# Shaping a nanobody against an ichnovirus protein

The target is AsIV-cont00015-ORF1 from Apophua simplicipes ichnovirus, possibly a single domain: MYCVVDVLGFKQSGKEFVLKEFAMVTIDVKTVKHLEFVVKPPYPFNSLLKEYQYINSRLTRNVHGISWDSGTIPYEESKLYIRELLKKVHTIYVRGSEKRVWLRSLLNFSVQVVDLKKLECPSARELKKVSELHMCI

The starting nanobody: QVQLVESGGGLVQAGGSLRLSCAASGYTSSIDIIGWYRQAPGKERELVAGIVIDFDVTYYADSVKGRFTISRDNAKNTVYLQMNSLKPEDTAVYYCAARLRRSLDKLYWGQGTQVTVSS

Predicted starting complex, target first:
């Protein structure tokens, strides 16, 4: 079973990643499943240092379009959902070394995570069909 | 227009059990995440247990793990919360909540059912 994951988010002090959106596609022999969710912020926007309020406003406006305050899944609970969703996956594919590092850290380095940039493959969001992903792996 | 109706709350002695039900209607095939939240007086509403439906993945808060079990009956569009070994700290209004697959920024809530655990 193959899984492609993508994440979007924000920055906090120490340039740490703050998850905002999680998306995955799983490909099994007979089925393709898709899941996407947006997580609630771990704390109010105004708790960020002003530098990061500025950076994150630009991320919303210019990069991903998702506001800090949006989301339905509580932040810490979302991480547990992600661990359970990926628990039985043999290999996870992401695009970008930062996303790979973050995801390995979340999963306690317990699963193989492959960076699609190393394979010159398009991102999960750029793929139009599941068959195109199979050609990359 | 998802509608969620909880039932099964009530008064129970510590150590007892209750089973909550959440009957879903309207757009039920679009629900992708469904679960139970609770709110005790003076506290924020917290997630207790949840299901990611298409993946059959469950989540439990640490405070209920091993005591509560979430399950779903697809044929009846009903989600259950089996609550065993109840403690006075479990006293709260329990809410069913659902998210639709294409509505990433909305949770739909039931009206809640009271659970009271006496010592």
């Amino acid at each position: 079973m193959y899984c492609v994951v993508d994440v979007l988010g924000f920055k906090q002090s120490g340039k740490e990643f703050v998850l905002k959106e999680f998306a995955m596609v799983t490909i099994d022999v007979k089925t393709v499943k898709h899941l996407e969710f947006v997580v609630k912020p771990p704390y109010p926007f105004n708790s960020l240092l002003k530098e990061y309020q500025y950076i994150n406003s630009r991320l919303t406006r210019n990069v991903h379009g998702i506001s800090w305050d949006s989301g339905t899944i509580p932040y810490e609970e979302s991480k547990l959902y992600i661990r359970e969703l990926l628990k039985k996956v043999h290999t996870i594919y992401v695009r970008g070394s930062e996303k790979r590092v973050w995801l390995r850290s979340l999963l306690n380095f317990s699963v193989q995570v492959v960076d699609l940039k190393k394979l010159e493959c398009p991102s999960a969001r750029e793929l139009k069909k599941v068959s195109e992903l199979h050609m990359c792996i | 227009q998802v509608q969620l109706v909880e039932s099964g709350g009530g008064l129970v002695q510590a150590g007892g059990s209750l089973r909550l039900s959440c009957a879903a209607s309207g757009y039920t095939s679009s629900i992708d995440i469904i679960g139970w939240y609770r709110q005790a007086p003076g506290k924020e509403r917290e997630l207790v247990a949840g299901i990611v439906i298409d993946f059959d993945v469950t989540y439990y808060a640490d405070s209920v793990k091993g005591r509560f079990t979430i399950s779903r009956d697809n044929a009846k569009n009903t989600v259950y919360l089996q609550m065993n070994s109840l403690k006075p700290e479990d006293t709260a209004v329990y809410y069913c909540a659902a998210r639709l697959r294409r509505s990433l920024d909305k949770l739909y809530w039931g009206q809640g059912t009271q659970v009271t655990v006496s010592s």

The target site spans helical residues (Glu77, Leu80, Tyr81, Glu84, Leu85, Lys88), strand residues (Met24, Thr26, Lys33 to Val38) and a loop (Ser70 to Pro74). Below, residues belong to the nanobody unless marked as the target's. Numbering is sequential along each chain and follows no antibody scheme. All structures and binding effects here are inferred by computation, not observed.

## Design 1

Q: What comes of tyrosine in place of Gly50 and serine in place of Ile51?

A: The pair is predicted to destabilize the complex greatly. Both original CDR2 residues only graze target Tyr81, and the variant has no reliable pose. Crowding at position 50 is one possible cause.

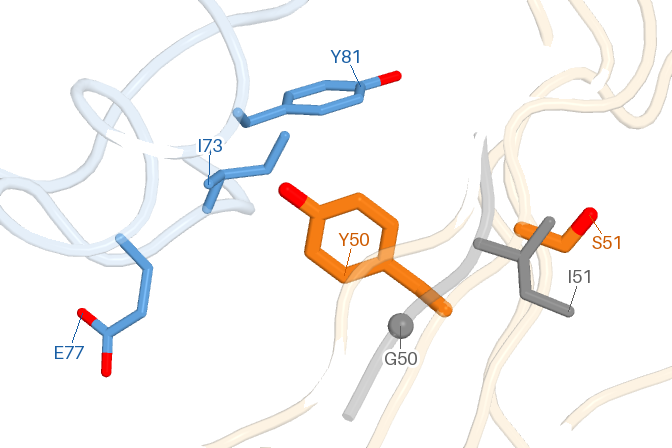
Tyr50 and Ser51 with target Ile73, Glu77 and Tyr81; old side chains are gray, new ones orange and target residues blue. These views use one predicted model apiece and draw its polar contacts as dashes; the discussion ignores those that don't recur across predictions.

## Design 2

Q: How does leucine in place of Phe55 fare?

A: The calculation strongly disfavors it. Phe55, in CDR2, lies against target Met24, Thr26, Lys33, His34, Leu35 and Leu85, whereas the variant cannot be placed confidently. Leucine is also hydrophobic but probably cannot span this broad patch.

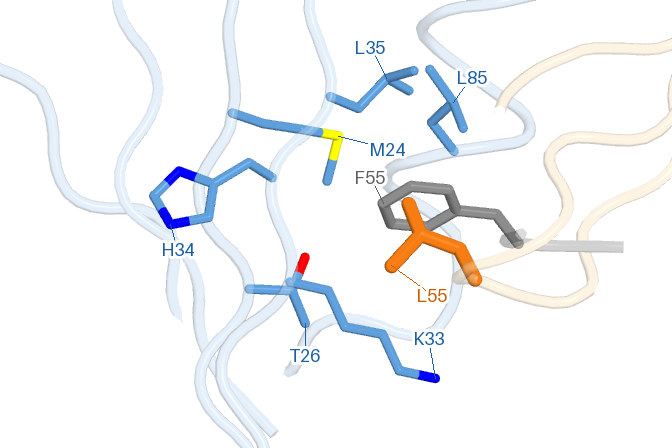
Leucine in place of Phe55, with target Met24, Leu35 and Leu85.

## Design 3

Q: What about phenylalanine in place of Tyr59 and leucine in place of Lys106?

A: Predicted stability is essentially unchanged, so the start remains the best design so far. The CDR2 ring keeps target Tyr81 and trades target Glu77 and Leu80 for Glu84, suggesting its hydroxyl is dispensable. Position 106 in CDR3 skims target Thr72 either way.

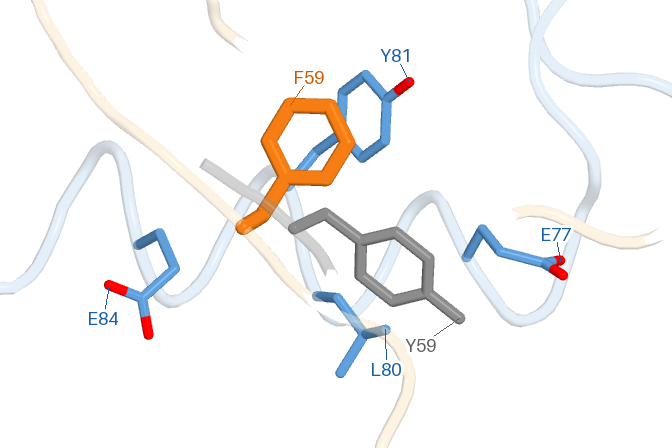
Phenylalanine in place of Tyr59, with target Glu77, Leu80, Tyr81 and Glu84.

## Design 4

Q: What follows from lysine in place of Ile33 and leucine in place of Val52?

A: They are heavily disfavored, leaving no dependable pose. Ile33 in CDR1 brushes target Phe37, Ile73 and Tyr81, while Val52 in CDR2 rests on target Leu35, Tyr81 and Leu85. A charge may suit these nonpolar surroundings poorly, though lysine is not tested alone.

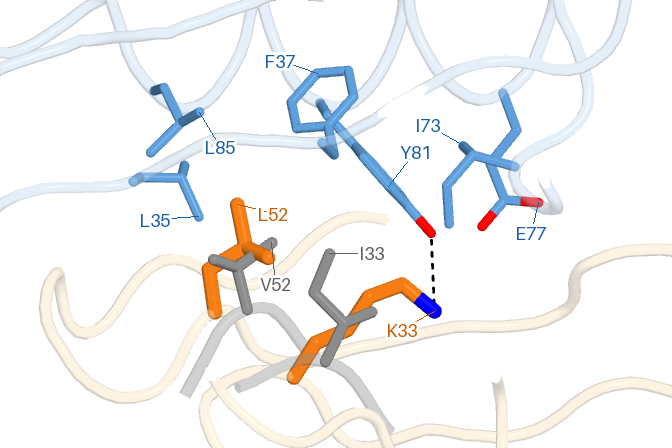
Lys33 and Leu52 with target Leu35, Phe37, Ile73 and Tyr81.

## Design 5

Q: And lysine in place of Gly50, with asparagine in place of Asp54?

A: A large destabilization is predicted. Originally, Gly50 grazes target Tyr81 and Asp54 makes a backbone hydrogen bond to target Lys33; the variant's placement is uncertain. Asparagine could in principle keep that bond, so suspicion leans toward lysine.

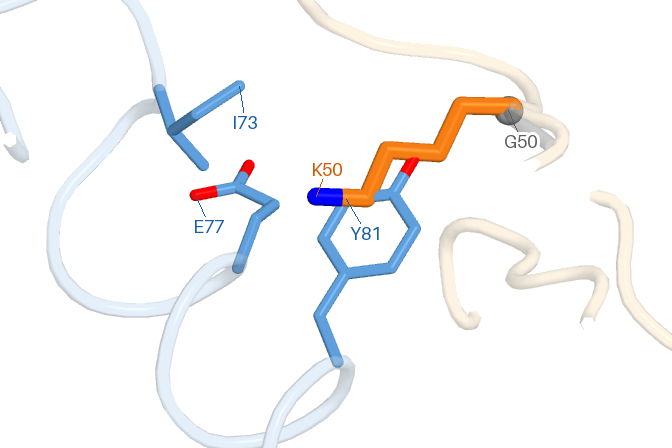
Lysine in place of Gly50, overlaid on the earlier pose, with target Ile73, Glu77 and Tyr81.

## Design 6

Q: What does histidine in place of Tyr59 do?

A: It is strongly disfavored. Tyrosine's packing against target Glu77, Leu80 and Tyr81 gives way to an unresolved pose. The smaller, more polar ring may match this helical surface poorly.

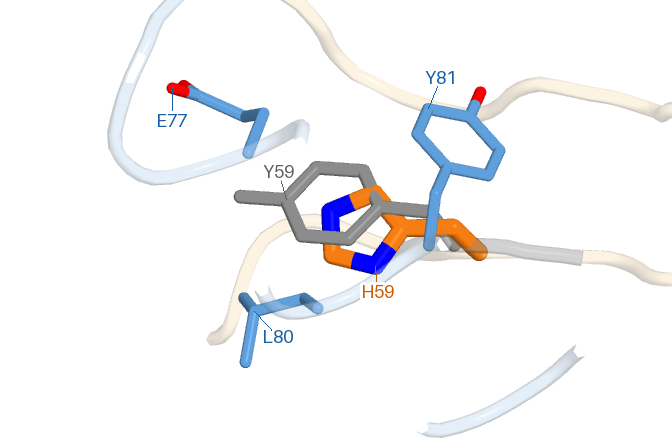
Histidine in place of Tyr59, with target Glu77, Leu80 and Tyr81.

## Design 7

Q: How do isoleucine in place of Gly50 and tyrosine in place of Leu104 fare?

A: They are predicted to destabilize the complex severely. Leu104 in CDR3 meets target Glu36 and Val38, with a backbone hydrogen bond to target Thr72. No convincing pose remains, and added bulk at either position could be responsible.

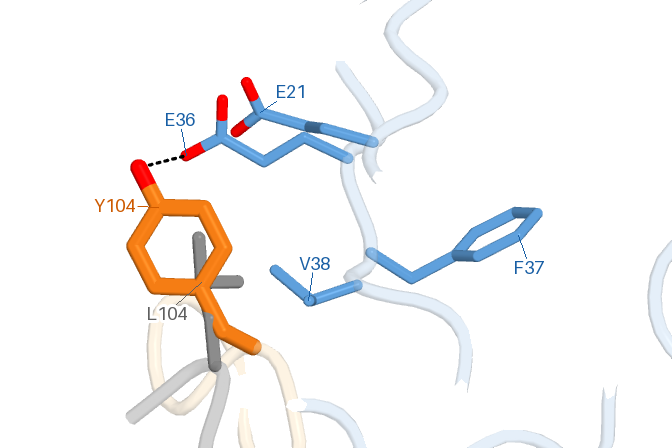
Tyrosine in place of Leu104, with target Glu21, Glu36, Phe37 and Val38.

## Design 8

Q: What happens with methionine in place of Asp32?

A: The mutation is predicted to stabilize the complex, giving the best design so far. Aspartate in CDR1 hardly reaches target Leu35, while methionine settles against it, plausibly a better hydrophobic match.

Elsewhere, framework Tyr37 gains a hydrogen bond to target Glu77. Arg99 leaves target Glu36 and Phe37 to hydrogen-bond with target Thr72, and Phe55 loses target Met24 in this model.

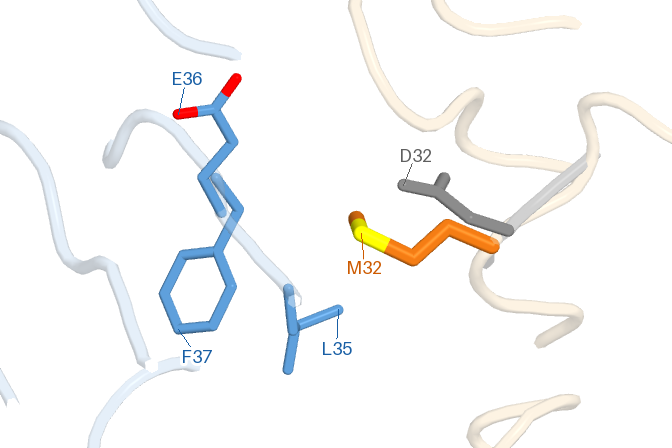
Methionine in place of Asp32, with target Leu35, Glu36 and Phe37.

## Design 9

Q: What about valine in place of Leu104 and isoleucine in place of Leu107?

A: The calculation favors this CDR3 pair, and both join Met32. Val104 retains leucine's contact with target Val38 and forms a backbone-to-backbone hydrogen bond with target Thr72. Ile107 brushes that threonine, where leucine had no lasting contact, and Met32 gains target Phe37. Beta-branched side chains may steady the loop, but their contributions cannot be separated.

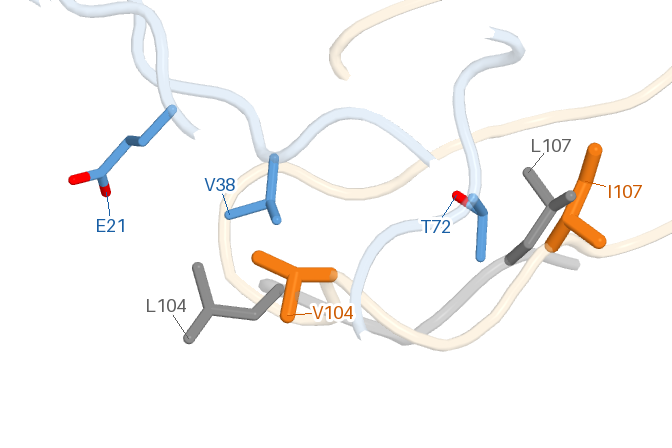
Val104 and Ile107 with target Glu21, Val38 and Thr72.

## Design 10

Q: What is the effect of glycine in place of Phe55?

A: Predicted stability falls sharply. The ring bridges the target's strand residues and its helical Leu85. Glycine has no side chain to do so, which probably explains why no trustworthy pose emerges.

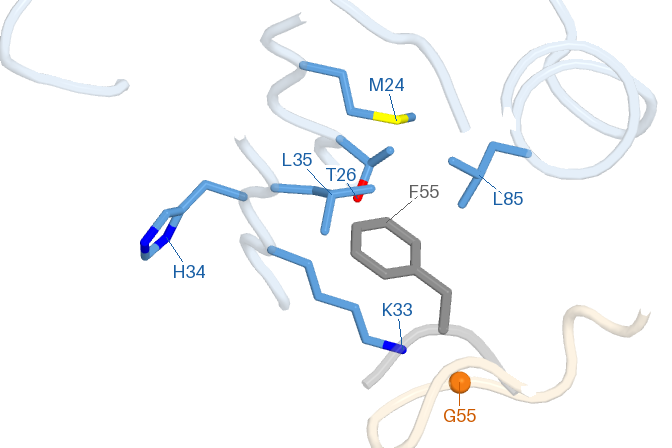
Glycine in place of Phe55, overlaid on the earlier pose, with target Met24, Leu35 and Leu85.

## Design 11

Q: What comes of leucine in place of Val52 and proline in place of Tyr59?

A: Together they are favored, and both carry forward. Leu52 keeps target Leu35 and Tyr81 but loses target Leu85. Pro59 preserves packing with target Leu80 and Tyr81, so an aromatic ring appears unnecessary there.

Asp56 gains a backbone hydrogen bond to target Lys88, perhaps through a reshaped CDR2. Leucine's acceptance here also points toward Lys33 as the trouble in design 4.

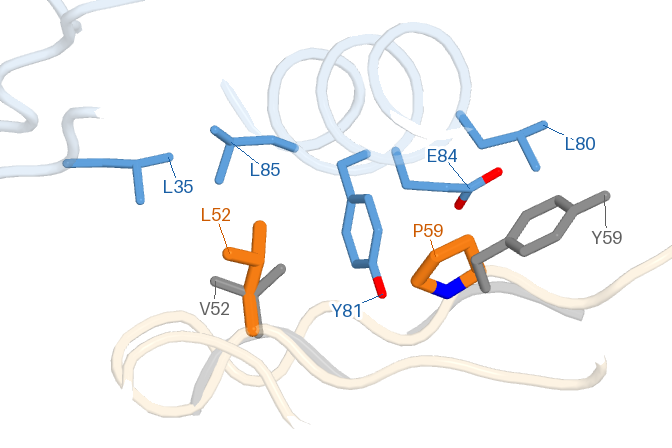
Leu52 and Pro59 with target Leu35, Leu80, Tyr81 and Leu85.

## Design 12

Q: How does glycine in place of Asp56 fare?

A: It is about neutral in the calculation and is not kept. The backbone bond to target Lys88 disappears, as does Phe55's contact with target Thr26, so neither seems essential.

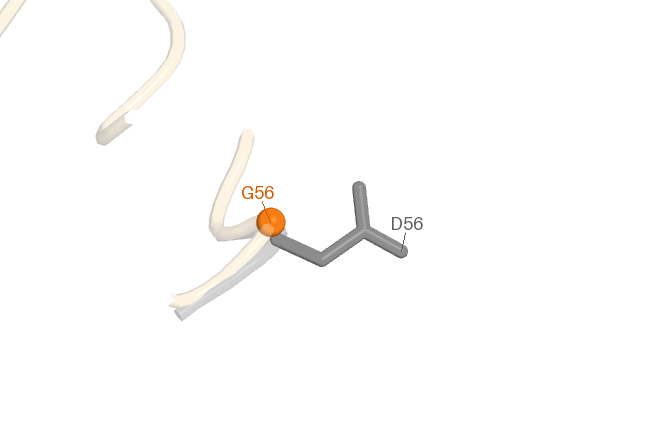
Glycine in place of Asp56, with no target residue near enough to draw.

## Design 13

Q: And tyrosine in place of Met32?

A: This is predicted to destabilize the complex. Both residues lie against target Leu35 and Phe37. Ile33 loses target Tyr81, but Leu52 regains target Leu85 and Arg99 forms a salt bridge with target Glu77, so the contacts give no clear explanation.

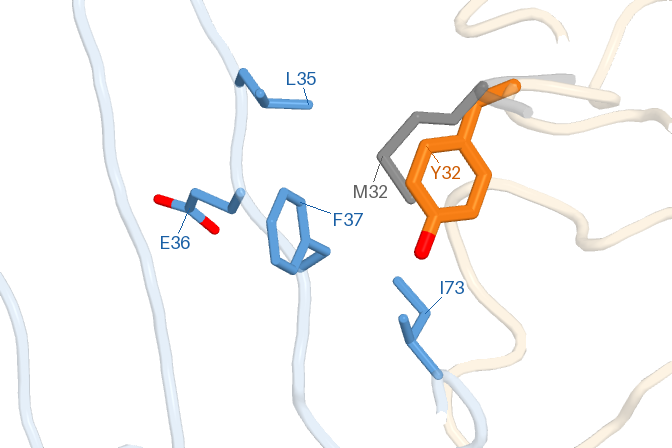
Tyrosine in place of Met32, with target Leu35, Glu36, Phe37 and Ile73.

## Design 14

Q: What follows from tryptophan in place of Gly50 and valine in place of Phe55?

A: The combination is strongly disfavored and cannot be positioned reliably. It adds bulk near target Tyr81 while removing the ring that covers target Leu35 and its neighbors. Either mutation might suffice.

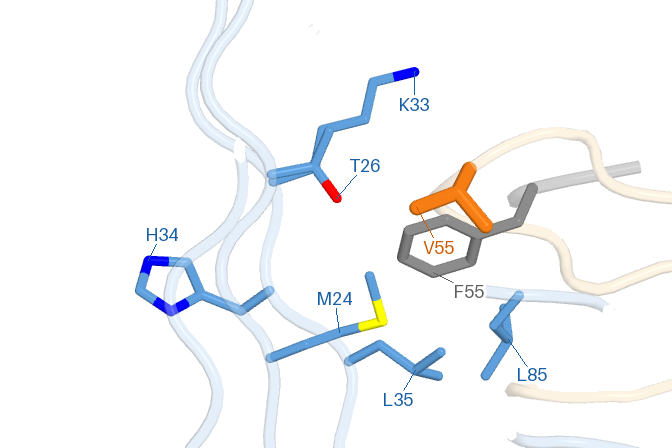
Valine in place of Phe55, with target Met24, Leu35 and Leu85.

## Design 15

Q: What does leucine in place of Arg99 do?

A: The modelled complex is greatly destabilized. This CDR3 arginine hydrogen-bonds to the backbone and side chain of target Thr72 and leans on target Ile73. Leucine touches both residues, but its side chain cannot donate hydrogen bonds, a likely cause. Met32 also loses target Phe37, and Val57 loses target Leu85.

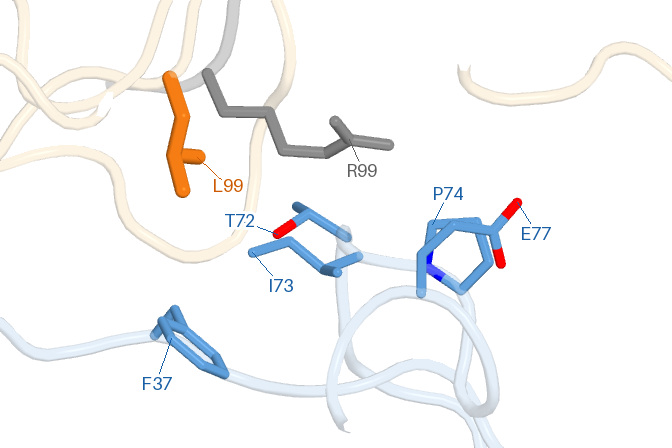
Leucine in place of Arg99, with target Phe37, Thr72, Ile73 and Glu77.

## Design 16

Q: What about valine in place of Ile51 and leucine in place of Ile107?

A: The calculation disfavors them. Position 51 grazes target Tyr81 either way. Ile107 sits against target Thr72 in the best design so far, and leucine loses that contact while Arg99 loses a hydrogen bond there. This suggests, without isolating, a role for position 107.

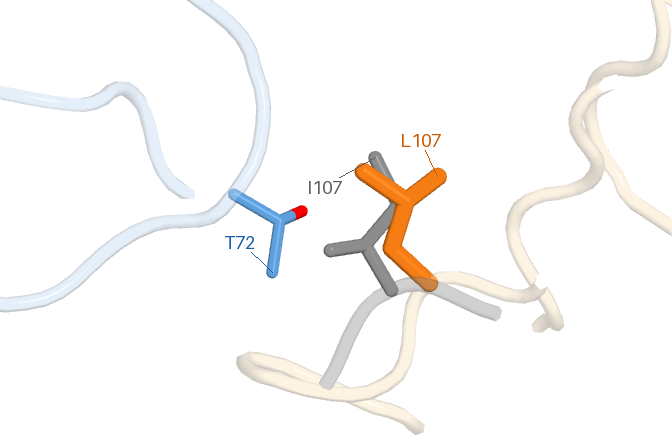
Leucine in place of Ile107, with target Thr72.

## Design 17

Q: What happens with arginine in place of Asp56?

A: Destabilization is predicted. Arginine finds no steady partner, and the backbone bond to target Lys88 is lost. Since glycine loses it harmlessly, likelier causes are repulsion from that lysine or shifted packing, including lost contacts with target Leu35, Phe37 and Val38.

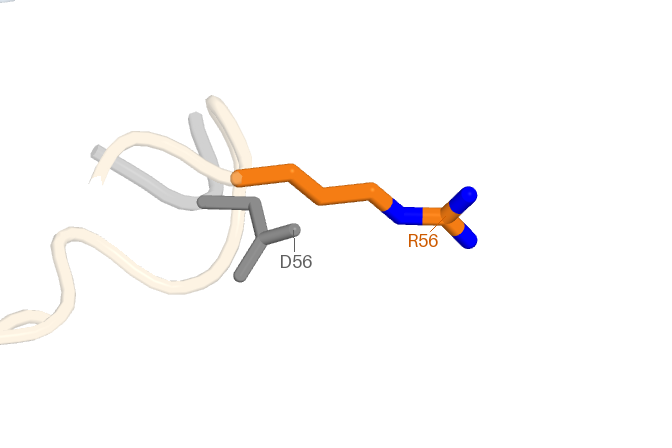
Arginine in place of Asp56, with no target residue near enough to draw.

## What the predictions favor

The best design overall is design 11, carrying Met32, Leu52, Pro59, Val104 and Ile107: QVQLVESGGGLVQAGGSLRLSCAASGYTSSIMIIGWYRQAPGKERELVAGILIDFDVTPYADSVKGRFTISRDNAKNTVYLQMNSLKPEDTAVYYCAARLRRSVDKIYWGQGTQVTVSS

The calculation favors it greatly over the start and models its interface confidently.

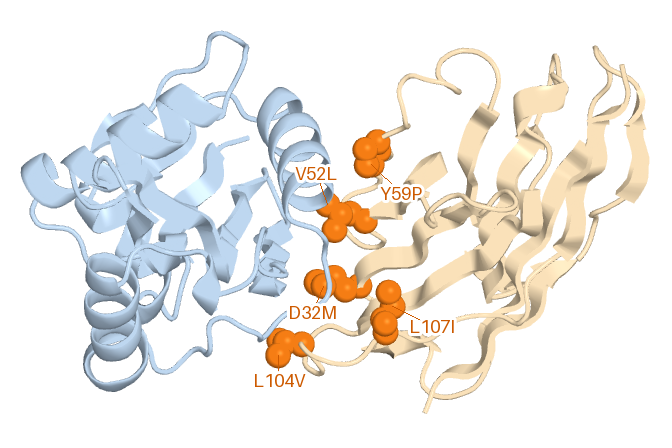
The final complex, with the target pale blue, the nanobody pale orange and mutated side chains as orange spheres.

The predictions favor a broad aromatic ring at position 55, between the target's strands and helix, and a hydrogen-bonding arginine at 99, facing target Thr72. Around these anchors they prefer nonpolar packing: methionine at 32 against target Leu35 and Phe37, the Leu52 and Pro59 pair around target Tyr81, and the beta-branched Val104 and Ile107 pair beside target Val38 and Thr72.

They argue against shrinking Phe55, and against leucine at 99, histidine at 59, tyrosine at 32 and arginine at 56. Lysine at 33, tyrosine at 104 and large residues in place of Gly50 also look risky, although each is tested only alongside another mutation.